Mutating a nanobody against a Propionibacterium metallo-endopeptidase

The starting design was a nanobody modelled against a largely helical stretch of an ImmA/IrrE family metallo-endopeptidase from Propionibacterium. All structures and outcomes here come from computation, and none from an assay.

Target: MHLDDERWAVELAVLPGAQAGRVDWARHAVVVDRRLSQVQRRCTVAHELVHVERGPVPDDPWLRTREERAVEAEAARRLIELDALADALAWSDRPAEVAEELWVDVQLLGARVAGLSEGERAWLAERLGEE

Starting nanobody: QVQLVEYGGGSVQAGGYLRLSCVASGSIYDILSIGWYRQAPGKERELVASITLAGRTSYADSVKGRFTISRDNAKNTVYLQMNSLKPEDTAVYYCAAQLLSTMTYAYWGQGTQVTVSS

Residues are numbered sequentially along each chain, not by an antibody scheme. The nanobody's CDR3 supplied much of the hydrophobic contact, with M103 against target P95, V98, L109 and V113, and L100 against L116, R121 and L124. Binder Y29 in CDR1 rested on target A122, and L53 in CDR2 on A125 and L128. Binder L32 touched target L89 and, along with T52, the loop residue D93. Binder Q98 and R56 hydrogen-bonded to the backbone of target D93 and W91, respectively.

The first design carried L53R, and its predicted effect was positive. Arginine lay against target A125 and L128 as leucine had, probably using the hydrocarbon part of its long side chain. Two contacts appeared in CDR1: binder D30 formed a salt bridge with target R121, and binder S33 a hydrogen bond to D93. The gain may therefore reflect how the whole nanobody settled. This became the current lead.

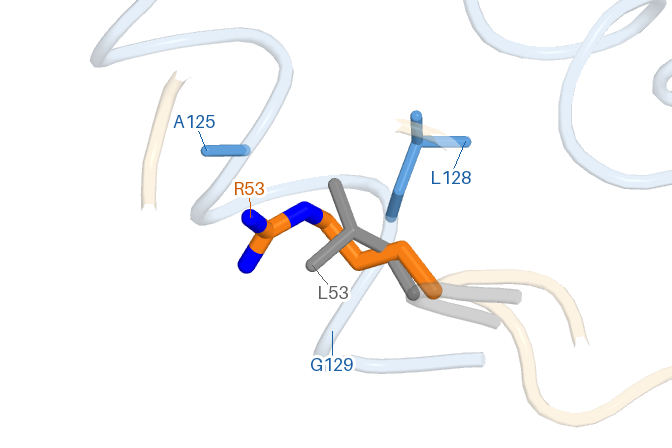
L53R beside target A125, L128 and G129, with the old side chain in gray, the new one in orange and target residues in blue. The close-ups each come from a single predicted structure, whose polar contacts are dashed; the description keeps to bonds found in a majority of the models.

L32Y/R53Y/L100I had a strongly negative predicted effect. No reliable pose emerged. The mutations changed the side chains facing target L89 and D93, A125 and L128, and L116, R121 and L124. Two aromatic rings and a branch close to the backbone may have fitted poorly, but their effects cannot be separated.

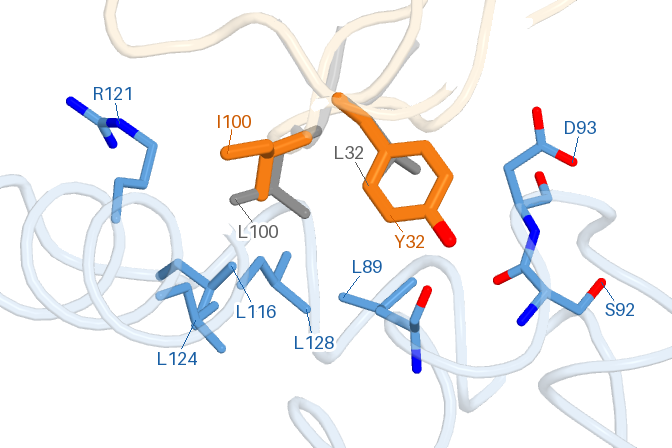
L32Y and L100I overlaid on the earlier pose, near target L89, D93, L116, R121 and L124.

For S50R/S101M/Y105V, the prediction was also sharply negative. All three original residues had only grazed the target. Binder R50 now made a salt bridge with target D93 but came close to the like-charged R94. M101 reached target A114 and R121, V105 made no lasting contact, and binder L100 lost its packing on R121. The new contacts evidently did not offset the costs.

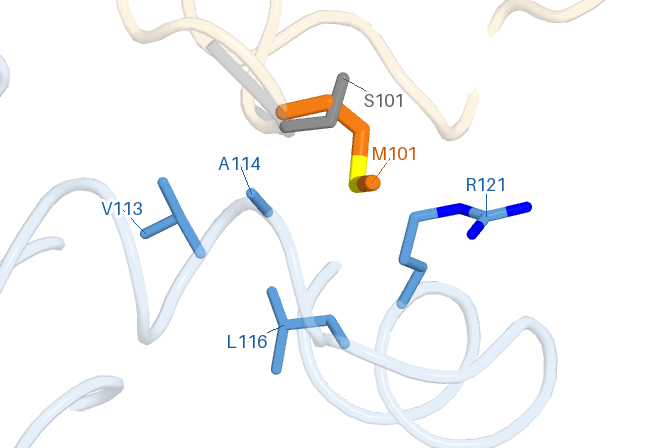
S101M with target V113, A114, L116 and R121.

The single mutation D30N gave a large negative predicted effect. Asparagine is about the size of aspartate but neutral, so it cannot keep the salt bridge to target R121. The complex could not be modelled with confidence, suggesting that this lead relied on the charge pair.

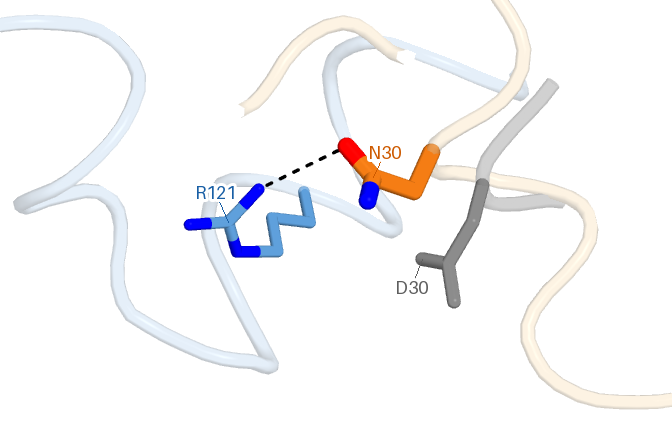
D30N next to target R121.

With Y29W, the predicted effect was heavily negative. In the current lead, the tyrosine rested on target A125, whereas tryptophan lay against E118, R121 and A122, farther back along the helix. The larger ring may have disturbed the arrangement around R121, though the contacts do not show how.

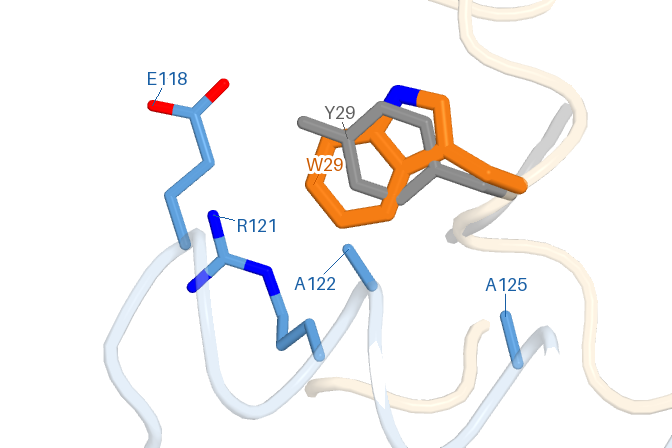
Y29W with target E118, R121, A122 and A125.

S101R came out strongly negative in the prediction. Serine had just brushed target V113 and A114, and the arginine design had no dependable pose. A long, charged side chain plausibly sits badly beside the hydrophobic patch that binder M103 occupies.

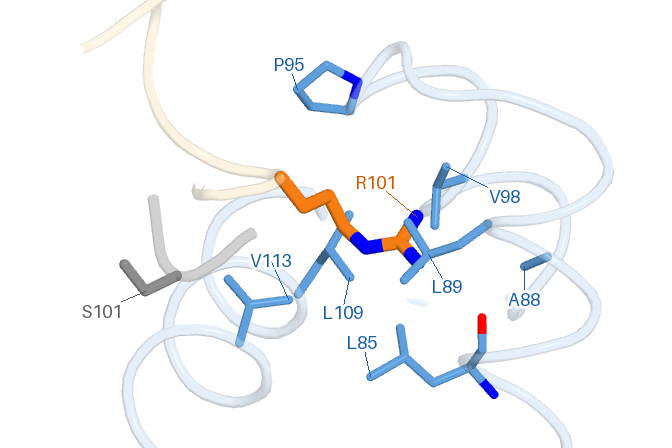
S101R overlaid on the earlier pose, with target L89, P95, V98, L109 and V113.

Next came Y29S/R53K/T102A, whose predicted effect was very negative. It removed the ring on target A125, put lysine in place of the arginine on A125 and L128, and trimmed a residue that lightly touched V113. The pose was uncertain. Keeping a positive charge at position 53 was not enough in this combination.

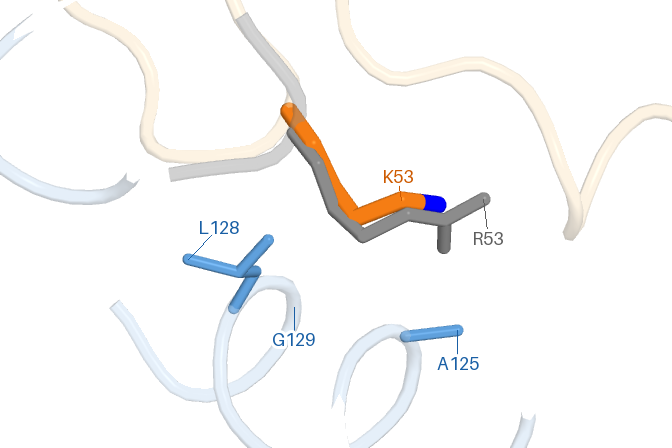
R53K near target A125, L128 and G129.

On its own, R53V produced a large negative predicted effect. No trustworthy pose was found. Valine is hydrophobic like the original leucine, but shorter and branched near the backbone, so it may not reach across target A125 and L128 as leucine and arginine did.

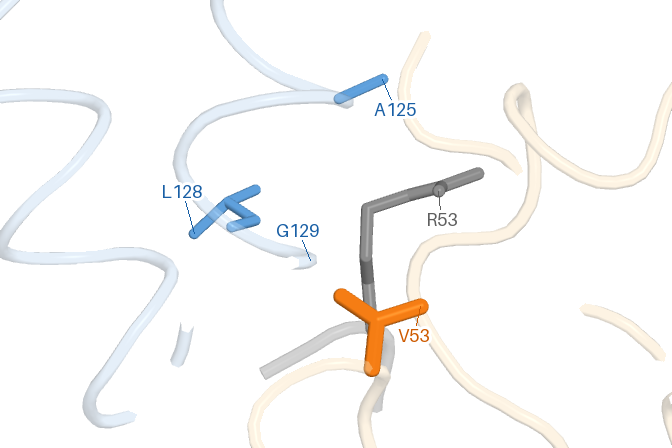
R53V near target A125, L128 and G129.

The predicted effect of S33D was severely negative. The serine had hydrogen-bonded to target D93, and the mutant could not be placed reliably. Replacing a hydroxyl with a carboxylate would remove a hydrogen-bond donor and bring two negative charges together, a likely reason for the loss.

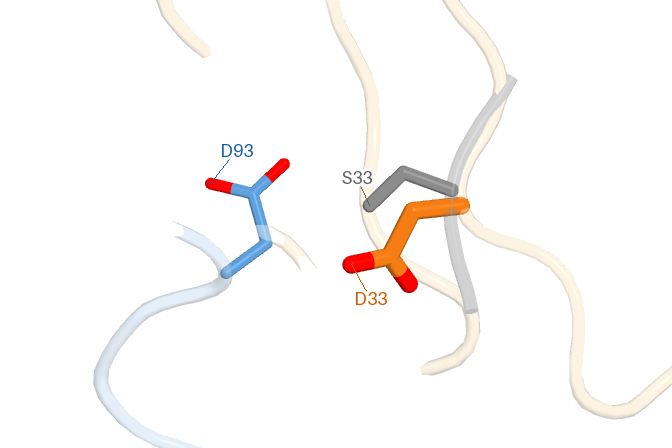
S33D overlaid on the earlier pose, facing target D93.

R53E was strongly negative in the computation, too. The docking became uncertain. Glutamate offers less hydrocarbon than arginine to lay on target A125 and L128, and it brings a negative charge toward a stretch that already holds E126, E130 and E131.

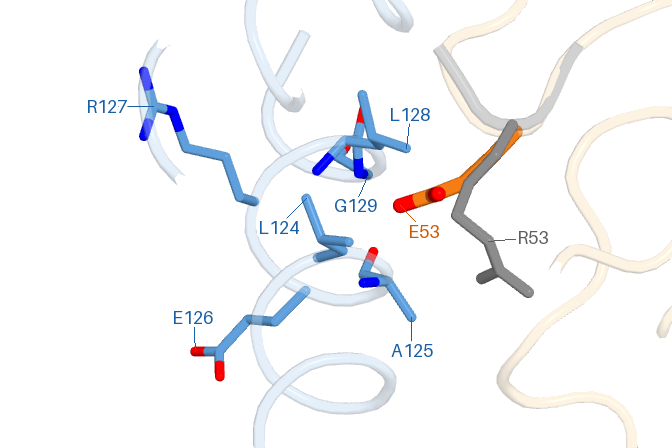
R53E overlaid on the earlier pose, along target L124 to G129.

Y105H had a large negative predicted effect. The tyrosine had made only glancing contact with target D93, yet histidine left the complex without a convincing pose. So light a contact does not explain the result. The tyrosine may help support CDR3.

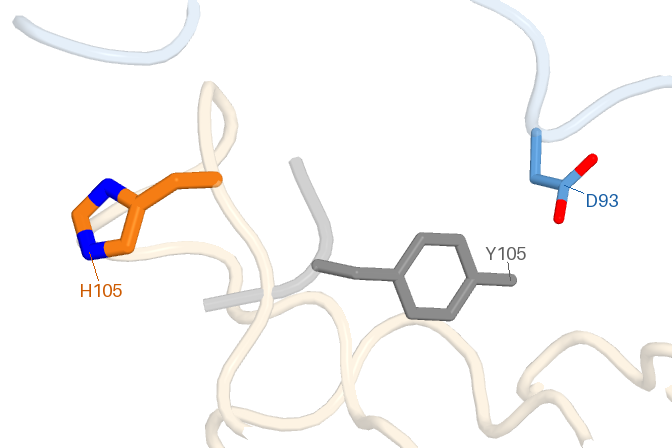
Y105H overlaid on the earlier pose, near target D93.

When Y29S was tried alone, the predicted effect was negative. Serine only skimmed target A125 and E131, where tyrosine had packed on A125, and binder L100 lost its contact with R121. The decline was milder than with Y29S/R53K/T102A, suggesting that at least one of the other two mutations had added to that loss.

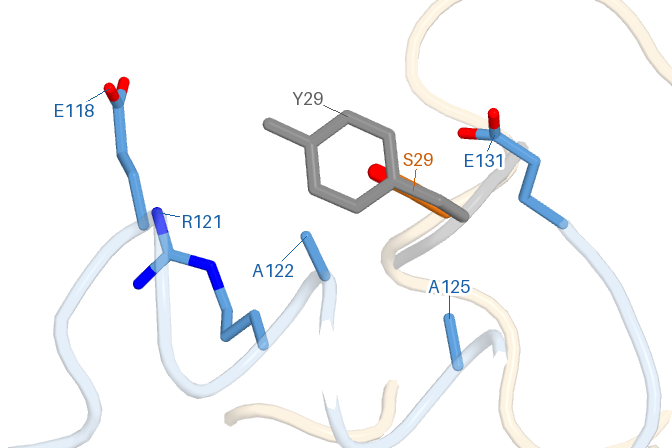
Y29S with target E118, R121, A122, A125 and E131.

For A54L, the computed effect was deeply negative. Alanine had sat at the edge of contact with target A90, L128 and E131, and the leucine design yielded no clear pose. There may be too little room there for a side chain that projects so far.

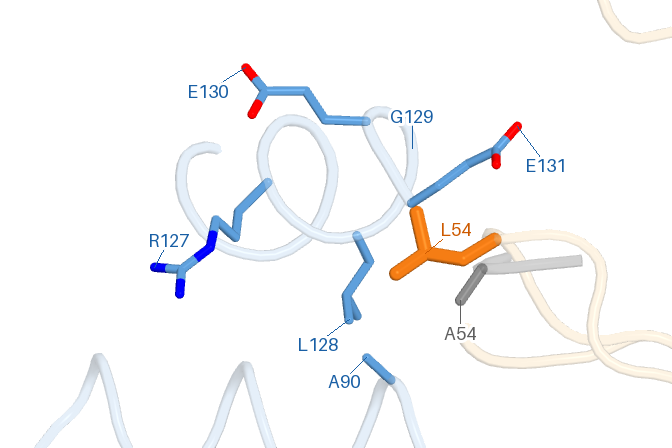
A54L overlaid on the earlier pose, between target A90 and R127 to E131.

D30N/T52S/S58D had a positive predicted effect. Binder N30 still lay against target R121, without the salt bridge, and S52 eased away from D93. Position 58 had made no consistent contact as serine, but as aspartate it formed a salt bridge with target R94, despite also approaching the like-charged D93. Binder R56 gained packing on target S92.

Since D30N alone had fared so badly, the CDR2 mutations appear to have compensated for it, though neither was tested separately. All three were carried forward in the new lead.

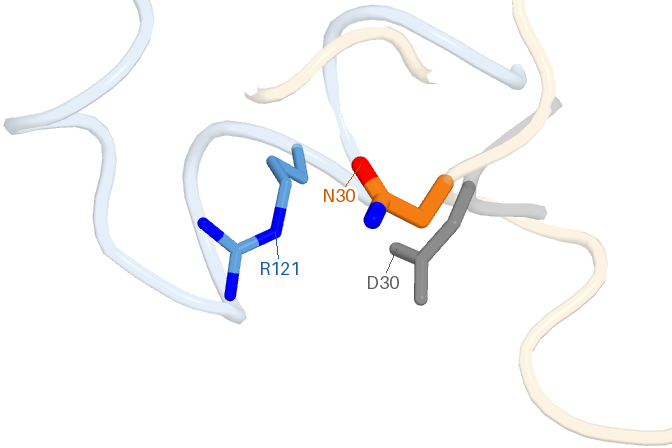
D30N beside target R121.

Y29D followed, and the predicted effect was positive. Aspartate packed on target A122 and A125, just as tyrosine did in the current lead, so the contacts do not explain the gain. One possibility is that a negative charge near target R121 was useful once binder D30 was gone. An aromatic ring was not needed here, and this design took over as the lead.

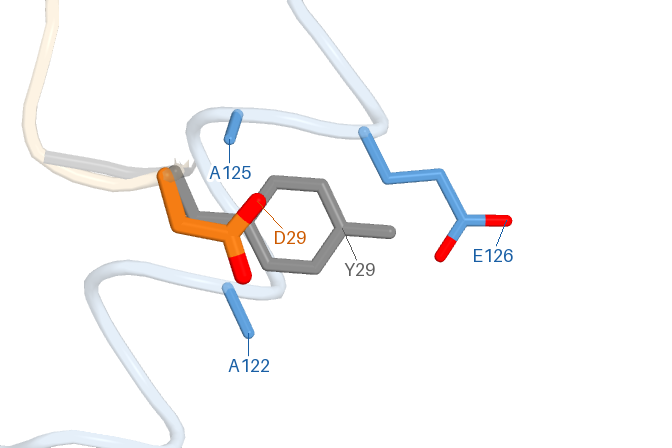
Y29D against target A122, A125 and E126.

With N30Y/S33D/R53Q, the predicted effect was strongly negative. The nanobody adopted a different pose. Position 30 moved from target R121 to D93 and R94, D33 lost the hydrogen bond that serine had made to D93, and position 53 left A125 and L128 to graze P95 and V106. S33D had been harmful alone in an earlier lead, but any of the three could have contributed.

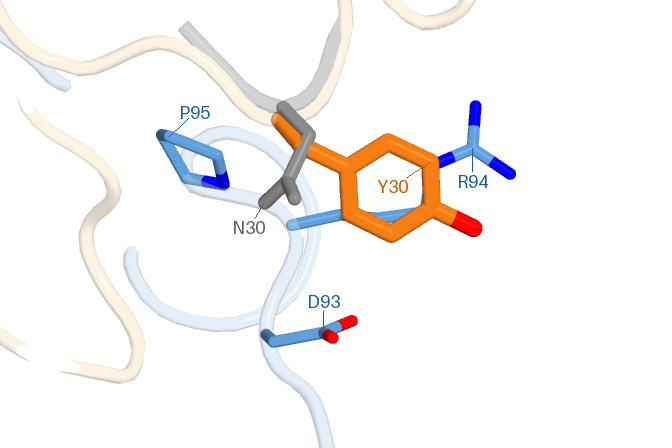
N30Y near target D93, R94 and P95, with the old binder overlaid on the new pose.

A54P was predicted to be essentially neutral. Proline kept alanine's packing on target A90 and added L128, while binder R56 gained a hydrogen bond to the A90 backbone. The compact ring seems to fit where leucine had not in an earlier lead, but the extra contacts brought no clear benefit, and alanine stayed.

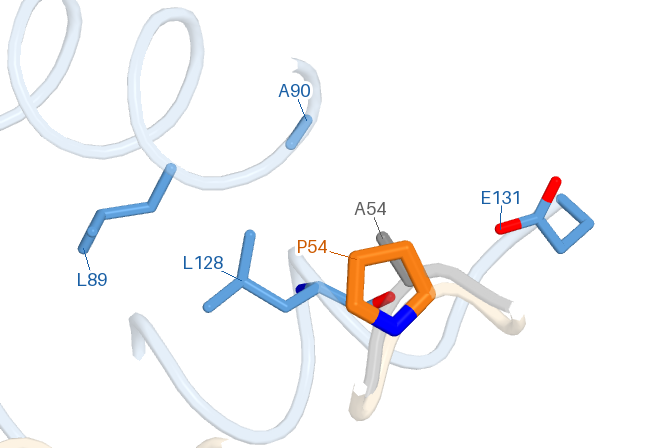
A54P among target L89, A90, L128 and E131.

The best design overall was Y29D/D30N/T52S/L53R/S58D, with a confidently modelled interface and a large positive predicted effect relative to the start.

Final nanobody: QVQLVEYGGGSVQAGGYLRLSCVASGSIDNILSIGWYRQAPGKERELVASISRAGRTDYADSVKGRFTISRDNAKNTVYLQMNSLKPEDTAVYYCAAQLLSTMTYAYWGQGTQVTVSS

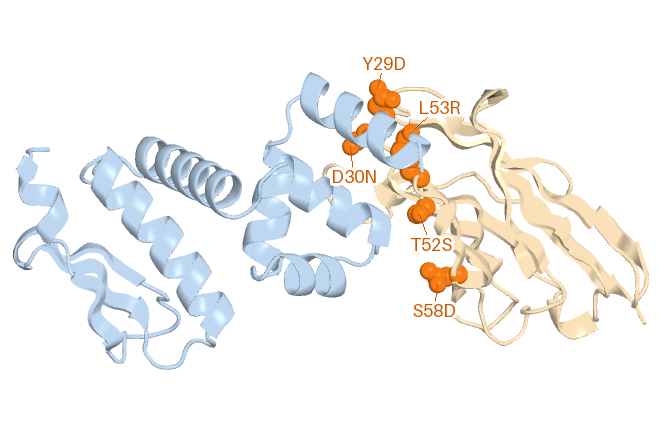
The final complex, with the target in pale blue, the binder in pale orange and the mutated side chains as orange spheres.

Against this target, the predictions favor hydrophobic packing on the helices together with hydrogen bonds to the loop around D93. In the final model, binder M103 covered target L89, P95, V98, L109 and V113, L100 covered L116, R121 and L124, and L32 lay on L89 and D93, although none of the three was mutated alone. Target D93 took a hydrogen bond from binder S33, a backbone hydrogen bond from Q98 and a salt bridge from R56. Binder D58 remained near D93 but no longer showed its salt bridge to R94, so that pairing is uncertain.

The predictions also favor arginine at binder position 53, lying along target A125 and L128, and compact residues at 54 and 101. They favor aspartate at 29 in the final background, tyrosine at 105, and aspartate at 30 unless asparagine comes with T52S/S58D. They disfavor valine or glutamate at 53, aspartate at 33, tryptophan or serine at 29, leucine at 54, arginine at 101 and histidine at 105.